# Design review: a minibinder for a PucR family regulator

The target is a PucR family transcriptional regulator from Eubacteriales, possibly a single domain of it.

Target sequence: MLVEKRMQKILDKLVRSIQVETDILDINGMIVASSDKSRIGETNFIVKGFVEEEDKAIFIDDNRTFMKFTVDKTLVYFLSMEGTNRVIRNYCLLMVSLMESYLKNMLQKLDKEEVMRRILLNQLGELELQEVIRDYKLELGLTRCVYIIRTEGMEADNVYHMLLKAFPRNHGDILVLVDGMTVSLVKAVPKEMDEDDLTQLAAAMDESIQNEISSKPYIGIGKVKENLFQLQESYDEATKAIEVGKIYNTSNRVYMYNTLLLERFLYEVPVNLCETYSKFLFTKEYKKLLSDEMIRTINKFFENSLNLSETARQLFIHRNTLVYRLDKVQRIMGLDLRNFHDAVTFKIMMMLMDRYTWEA

The site is a helical surface near the target's N-terminus, and the binder is a 75-residue miniprotein.

Starting binder: DDDDDDSEDGAAIRRFGNELIQHYARRLLDYIEDDDDDDDEEPIRRIIRKIMRLLNYMKNPRKLARVIREFQDDN

Predicted starting complex, target first:
């Protein structure tokens, strides 16, 4: 266990100075750390009779001094040293005090938040992850997803502390300061919570950050995972959602990975192909045709599922004006946007152009 | 030999002795955590000796006070 490896490190350092044969035993009486490593795994059952004694209780057996100590209020150990005189008793007090202090400091440095940060960043091997789950009692039965909150500047520390105060952590939620521009929320997701609820939480965090910090973050939401070993995937998905959403959905700042299927696919197209195909379709006449007004007209038409009447109403123009604009696109580009195949072609090529423009 | 002084003055000296033990214990841990070099054991031994002297006199406030003054004179 991680705790026992750390105790062995301390023991090795101190025994060089005090030169007293020393063992640490677990609650079952097994030696888990020793000044003589050949003793590790041996068993002394005498300690079982003292499990219920007070912390730091001392007892003697077979010319050895034993002292009970507890780590994190739940892990019981016994320190054992050869000898029974007052010097040995004082060495026992010293060693136990150091073990308790060291392990408390270690646990504070490797608290649940820092452990989760390492999980999200894929900084633990599979065996280390199993040990950390056991040592920090991370719940395996929780369904979780990852939020990424990406700040405009080096404001993540301020956002982190504001969210800690403004959004009480529910059972199983962990807020993580990832780096100077990134805060992550690992959200426990109960079965009754759907994607609309996840998006509403992101919107609430966004509103609070804008109001309290005067900053406009990007928020990505990864897929819900039933397995703690898959949280790194949810983190990568949330990160990808922001990366992709910034290019293709510029009017939004909250992005859910699950709703970006087309955008994610087109993002995989090499930028040189984005250039080639966008320039093949969008020539110099394209610049003349695609004024801001025309782009708004086309986007509104697509948003309204190619409905002429609704589009004209929402743009505050006559239907005939809309038809004139669509006819102009057809004359110049050969695409009738009222035809579904041509509308899809135009939409995809616009997205390729958006990608090329972003990268250029 | 086990002259346990329960006066308020004796109790105050014992509390200060415990604070010094905690201080030296924290310094000892700093050496243990930062030491990637195996050849520097003398600072560890010095701190251990200071802690052991304090522990040895915890039940004798007069001697404990003397040890505390000696440590203050050394820095």

Target I10, L14, I18, L94 and L98 form a hydrophobic strip, bordered by basic K9, K13 and R16, with R86, N90 and Y91 at one end. The binder meets it with helices 1 and 2 and the acidic loop between them.

All structures and binding outcomes here are computed predictions, not measurements. Each variant is compared with the parent sequence, meaning the best design up to that point.

## The helical faces and the connecting loop

L28P+R45L changes binder L28, which rests against target L14 and L98, and binder R45, which lies on target S17. The predicted call is greatly reduced binding. No reliable bound arrangement emerges. Proline probably disrupts helix 1 while removing a hydrophobic contact, though its effect cannot be separated from that of R45L.

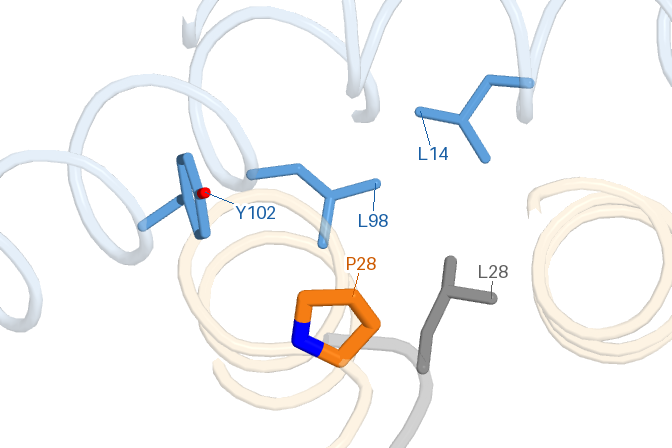
L28P is overlaid on the parent's pose near target L14, L98 and Y102, with the old side chain gray, the new one orange and target residues blue. Here and below, any dashes link polar atoms that lie close in one sampled model; only those that persist from model to model count as bonds in the text.

In L29M+I48A, the original binder L29 contacts target L98, S101 and Y102, while binder I48 covers target L14, I18 and L94. This variant is predicted to be a far weaker binder than the parent sequence. Its placement is uncertain, but alanine plausibly leaves too little side chain to cover the strip. The methionine may also contribute.

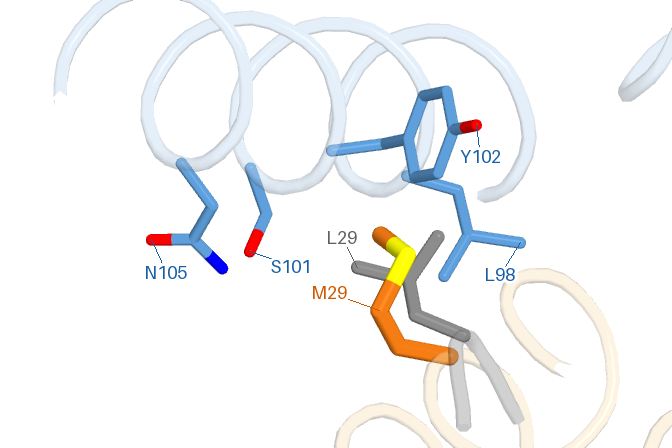
L29M is shown beside target L98, S101, Y102 and N105.

Consider L28Y+L29I, which replaces the neighboring binder leucines that share target L98. Predicted binding hardly changes. Binder Y28 keeps the contact with target L98 and hydrogen-bonds to the backbone of target I10 and L14, while binder I29 meets target I10 and Y102. Both positions seem to accept other bulky side chains, without a net gain.

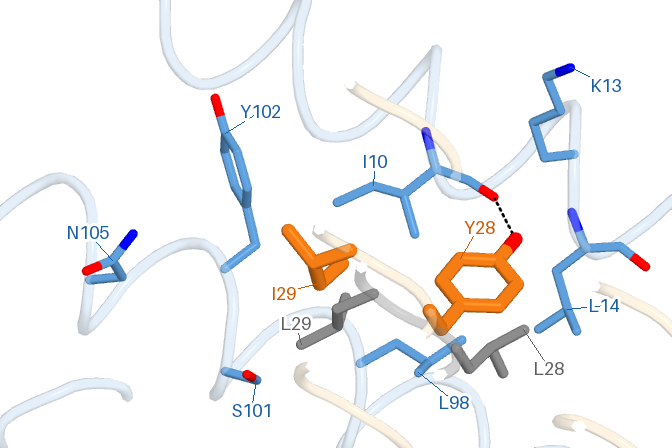
L28Y+L29I is shown with target residues including I10, L14, L98 and Y102.

L55E+N56H alters the end of helix 2, where binder L55 touches target N90 and binder N56 makes a backbone hydrogen bond with target R86. With these changes, the association is expected to weaken. The binder finds no dependable position. A charged glutamate may be a poor substitute for leucine's packing surface, although the histidine could share the cost.

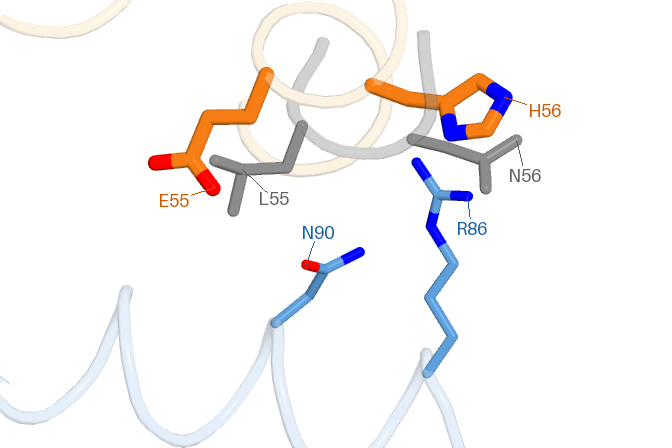
L55E+N56H is shown near target R86 and N90.

D35E+D38A changes two binder loop aspartates, each salt-bridged to target K13. The variant is predicted to bind about as well as the parent sequence. Binder E35 only grazes target K13 and binder A38 has no lasting contact, suggesting that these bridges add little, as is common for charge pairs exposed to water.

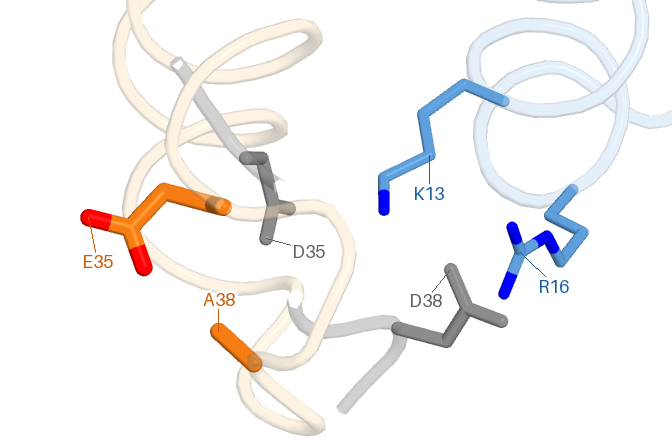
D35E+D38A is shown with target K13 and R16.

I44L+M52K replaces binder I44, which brushes target S17, and binder M52, which sits against target N90 and Y91. The prediction is a large loss of binding. No convincing complex forms in the model. The likelier cause is lysine's charge where methionine packs, since the change at binder position 44 is conservative and peripheral.

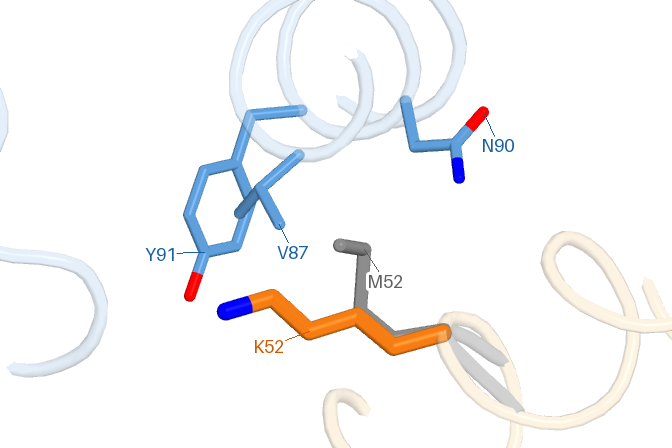
M52K is overlaid on the parent's pose beside target V87, N90 and Y91.

A25S+R45K involves binder A25, just within reach of target L98, and binder R45, against target S17. In predicted binding, it is much the same as the parent sequence. Both new residues repeat the old contacts, consistent with serine staying small and lysine staying long and positive.

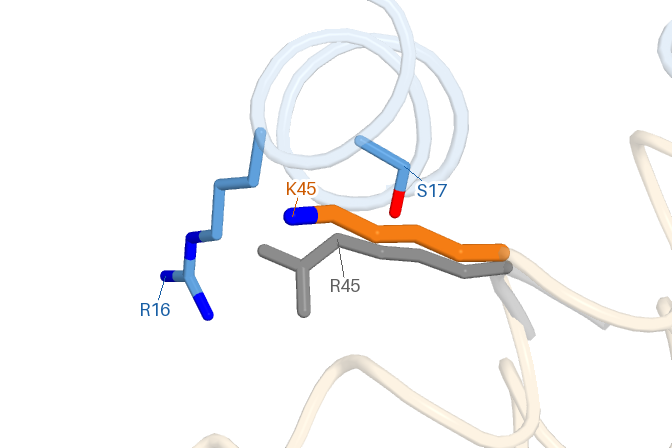
R45K is shown next to target R16 and S17.

Take L29A+R45Y, which shortens the binder leucine lying on target L98, S101 and Y102 and replaces the arginine on target S17. It leaves computed binding about level. Binder A29 retains target Y102, and binder Y45 makes only glancing contact with target S17. Binder A25 now reaches target S97 and binder M52 reaches target L94, so a small resettling may offset the lost bulk.

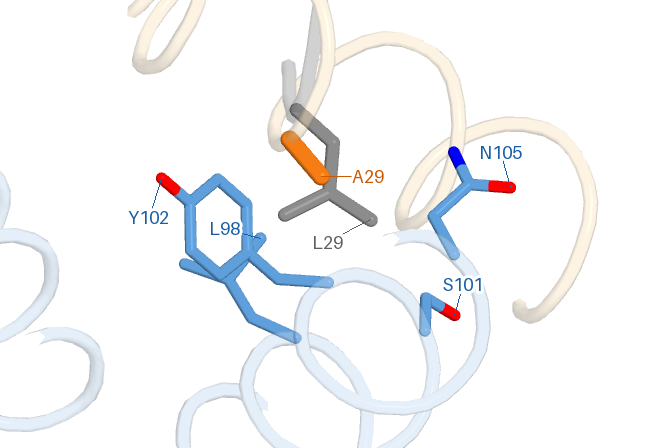
L29A is shown facing target L98, S101, Y102 and N105.

A25V+P43A changes binder A25, which skims target L98, and binder P43, a helix 2 residue with no stable target contact. With this pair, binding is predicted to strengthen, and the variant becomes the parent sequence. Binder V25 nestles against target S97 and L98, and binder I32 also gains target L98. Valine may fill space that alanine and serine leave open, while removing proline may steady helix 2. Either or both could explain the gain.

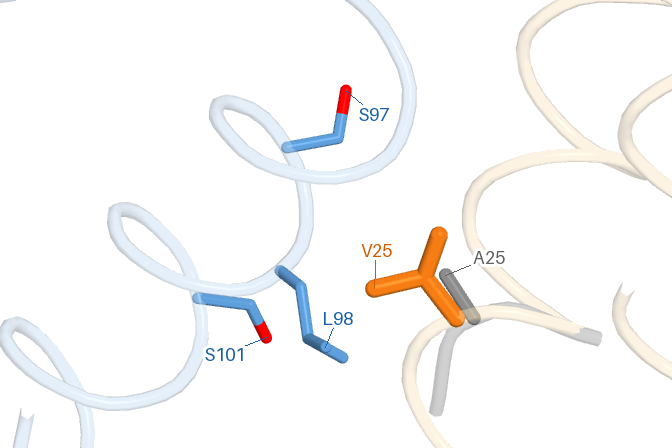
A25V is shown with target S97, L98 and S101.

## The basic rim and the hydrophobic strip

D34I+D36Q replaces two binder loop residues that only brush target K13. The variant is expected to bind about as tightly as the parent sequence, which is retained. Binder I34 makes no consistent contact, and binder Q36 forms a backbone hydrogen bond with target K13. Neither acidic side chain appears essential.

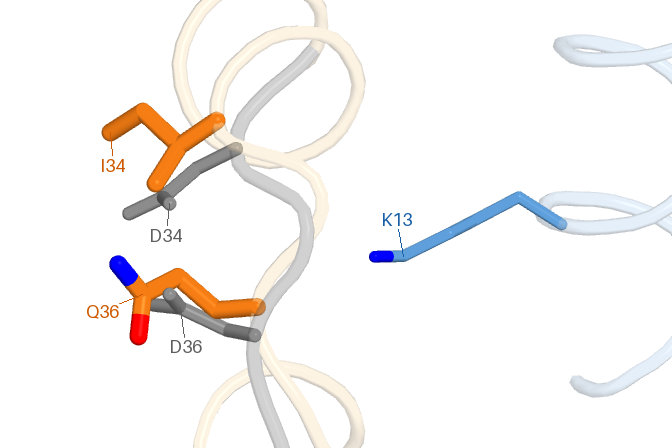
D34I+D36Q is shown around target K13.

D36Y+I48W places aromatics at binder D36, marginally in touch with target K13, and binder I48, on target L14, I18 and L94. The predicted call is reduced binding. Binder Y36 stays marginal, while binder W48 hydrogen-bonds to the backbone of target L14 and spreads over target I18, Y91, L94, M95 and L98. Among other shifts, binder I32 trades target K13 and L98 for Y102. The large ring may displace helix 1, so broader local contact need not mean a better fit.

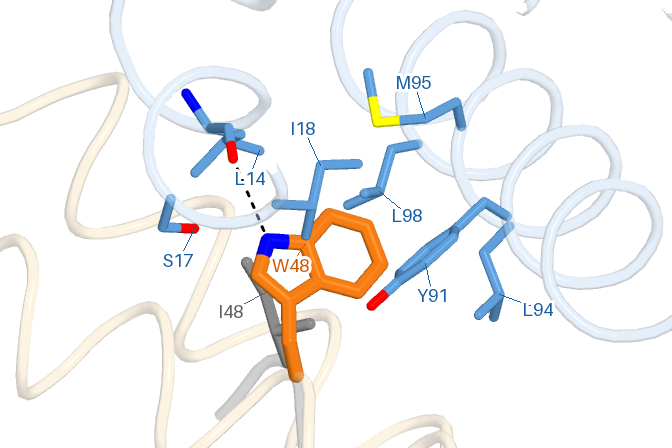
I48W is shown among target residues including L14, I18, Y91, L94, M95 and L98.

V25Q+L64F changes binder V25, seated on target S97 and L98, and binder L64, which lies in helix 3 without a regular target contact. It is modelled as a much weaker binder than the parent sequence. No trustworthy pose is found. Glutamine may be too long and polar for the spot beside target L98, or phenylalanine may disturb the binder's own fold.

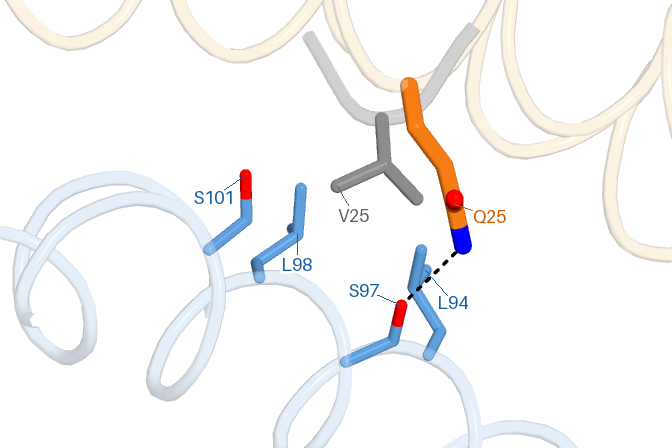
V25Q is shown near target L94, S97, L98 and S101.

## Along helix 2 and across to helix 1

Next is E41G+N56L. Binder E41 forms a salt bridge with target R16, and binder N56 hydrogen-bonds to target R86 through both backbone and side chain. The pair hurts predicted binding. Binder G41 merely grazes target S17, and binder L56 keeps only the backbone bond. Lost side-chain contacts and glycine's tendency to loosen helices are both plausible causes.

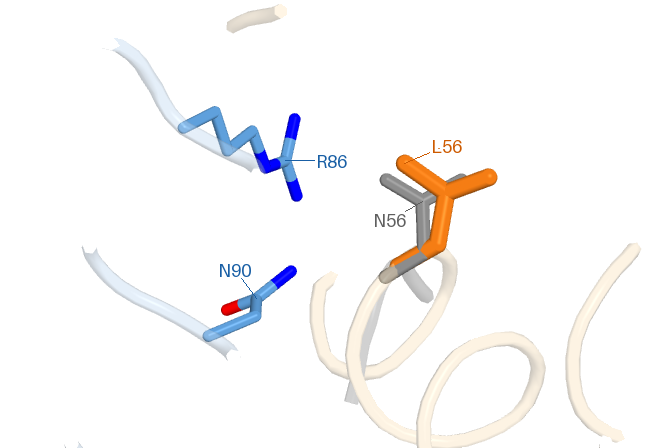
N56L is shown beside target R86 and N90.

E41Q+I48V neutralizes the binder glutamate paired with target R16 and trims the isoleucine on target L14, I18 and L94. With both applied, binding is expected to strengthen, and both pass into the parent sequence. Binder Q41 lies against target R16, and binder V48 keeps only target L94. Binder E33 leaves target Y102 for a salt bridge with target R6, while binder I32 and D37 gain polar contacts with target K13. The contacts at the changed positions do not explain the gain, which may reflect a shift in how the binder sits.

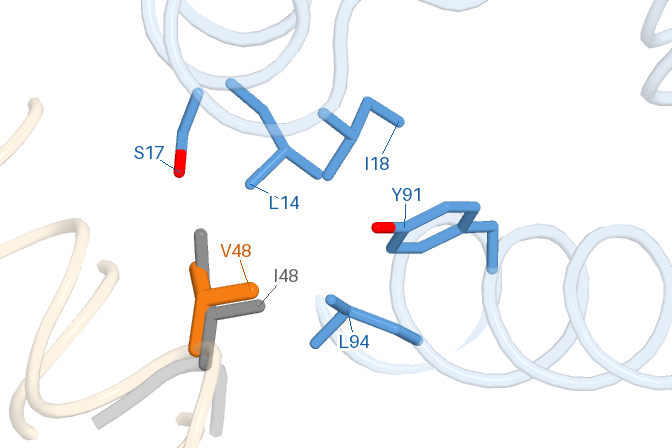
I48V is shown with target L14, S17, I18, Y91 and L94.

I32V+N56W changes binder I32, which contacts target I10, K13 and L98, and binder N56, now only faintly touching target R86 and N90. The variant is predicted to bind more tightly than the parent sequence and replaces it. Binder V32 keeps the same packing partners, and binder W56 leans on target R86 and makes a backbone hydrogen bond with it. Binder M52 also gains target L94, though the salt bridge to target R6 is lost. Tryptophan's broad face suits arginine and may help, but neither change is tested alone.

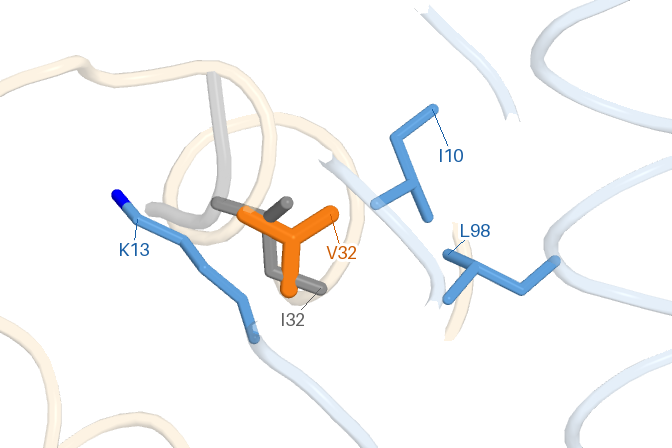
I32V is shown against target I10, K13 and L98.

D34S+M52Q replaces binder D34, which has a backbone hydrogen bond with target K13, and binder M52, lodged against target N90, Y91 and L94. The prediction is sharply reduced binding, so the parent sequence stands. Binder S34 preserves the backbone bond. Binder Q52 hydrogen-bonds to target N90 and the backbone of target V87 but gives up Y91 and L94, and binder V32 loses target K13 and L98. The new polar bonds apparently cannot repay the lost hydrophobic packing.

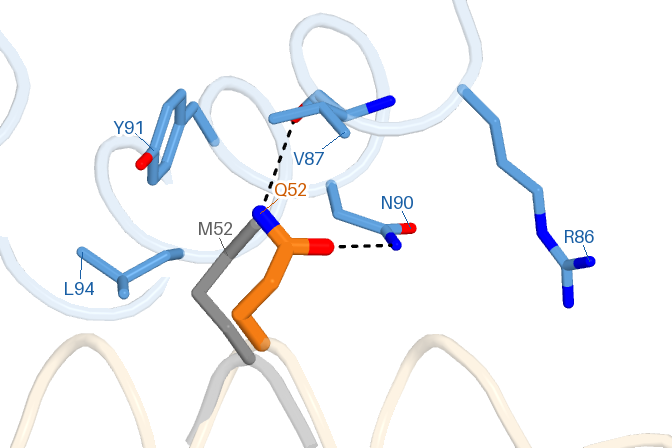
M52Q is shown amid target R86, V87, N90, Y91 and L94.

## The interface as a whole

The best design carries A25V+I32V+E41Q+P43A+I48V+N56W. It is predicted to bind far better than the starting binder, with a confidently modelled interface.

Final binder: DDDDDDSEDGAAIRRFGNELIQHYVRRLLDYVEDDDDDDDQEAIRRIVRKIMRLLWYMKNPRKLARVIREFQDDN

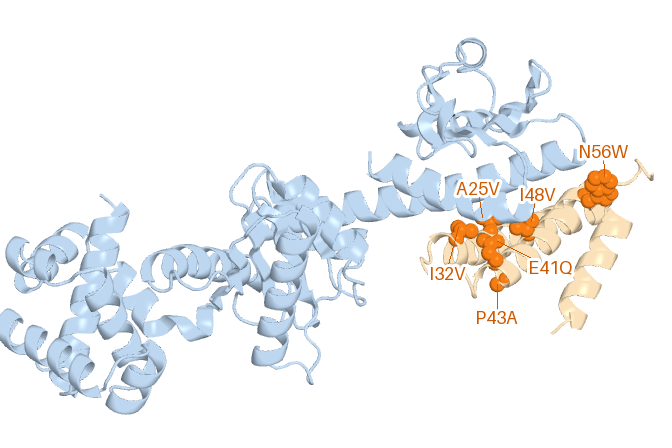
The final complex shows the target in pale blue and the binder in pale orange, with side chains that differ from the start as orange spheres.

The predictions favor moderately sized nonpolar side chains along the target's strip. Binder V25, L28, L29 and V32 gather around target L98, while binder V48, I51 and M52 cover target L94. Binder position 29 is fairly forgiving, whereas position 48 does best with valine or isoleucine. At the edges, the favored design puts binder Q41 by target K13, R16 and S17, binder L55 on target N90 and L93, and aromatic binder W56 on target R86. The acidic loop residues tested appear largely replaceable.

Because the changes come in pairs, these preferences remain inferences. With that caution, the predictions favor avoiding proline or glycine in the contacting helices, very small or very large residues at binder position 48, and long polar or charged side chains at binder positions 25, 52 and 55.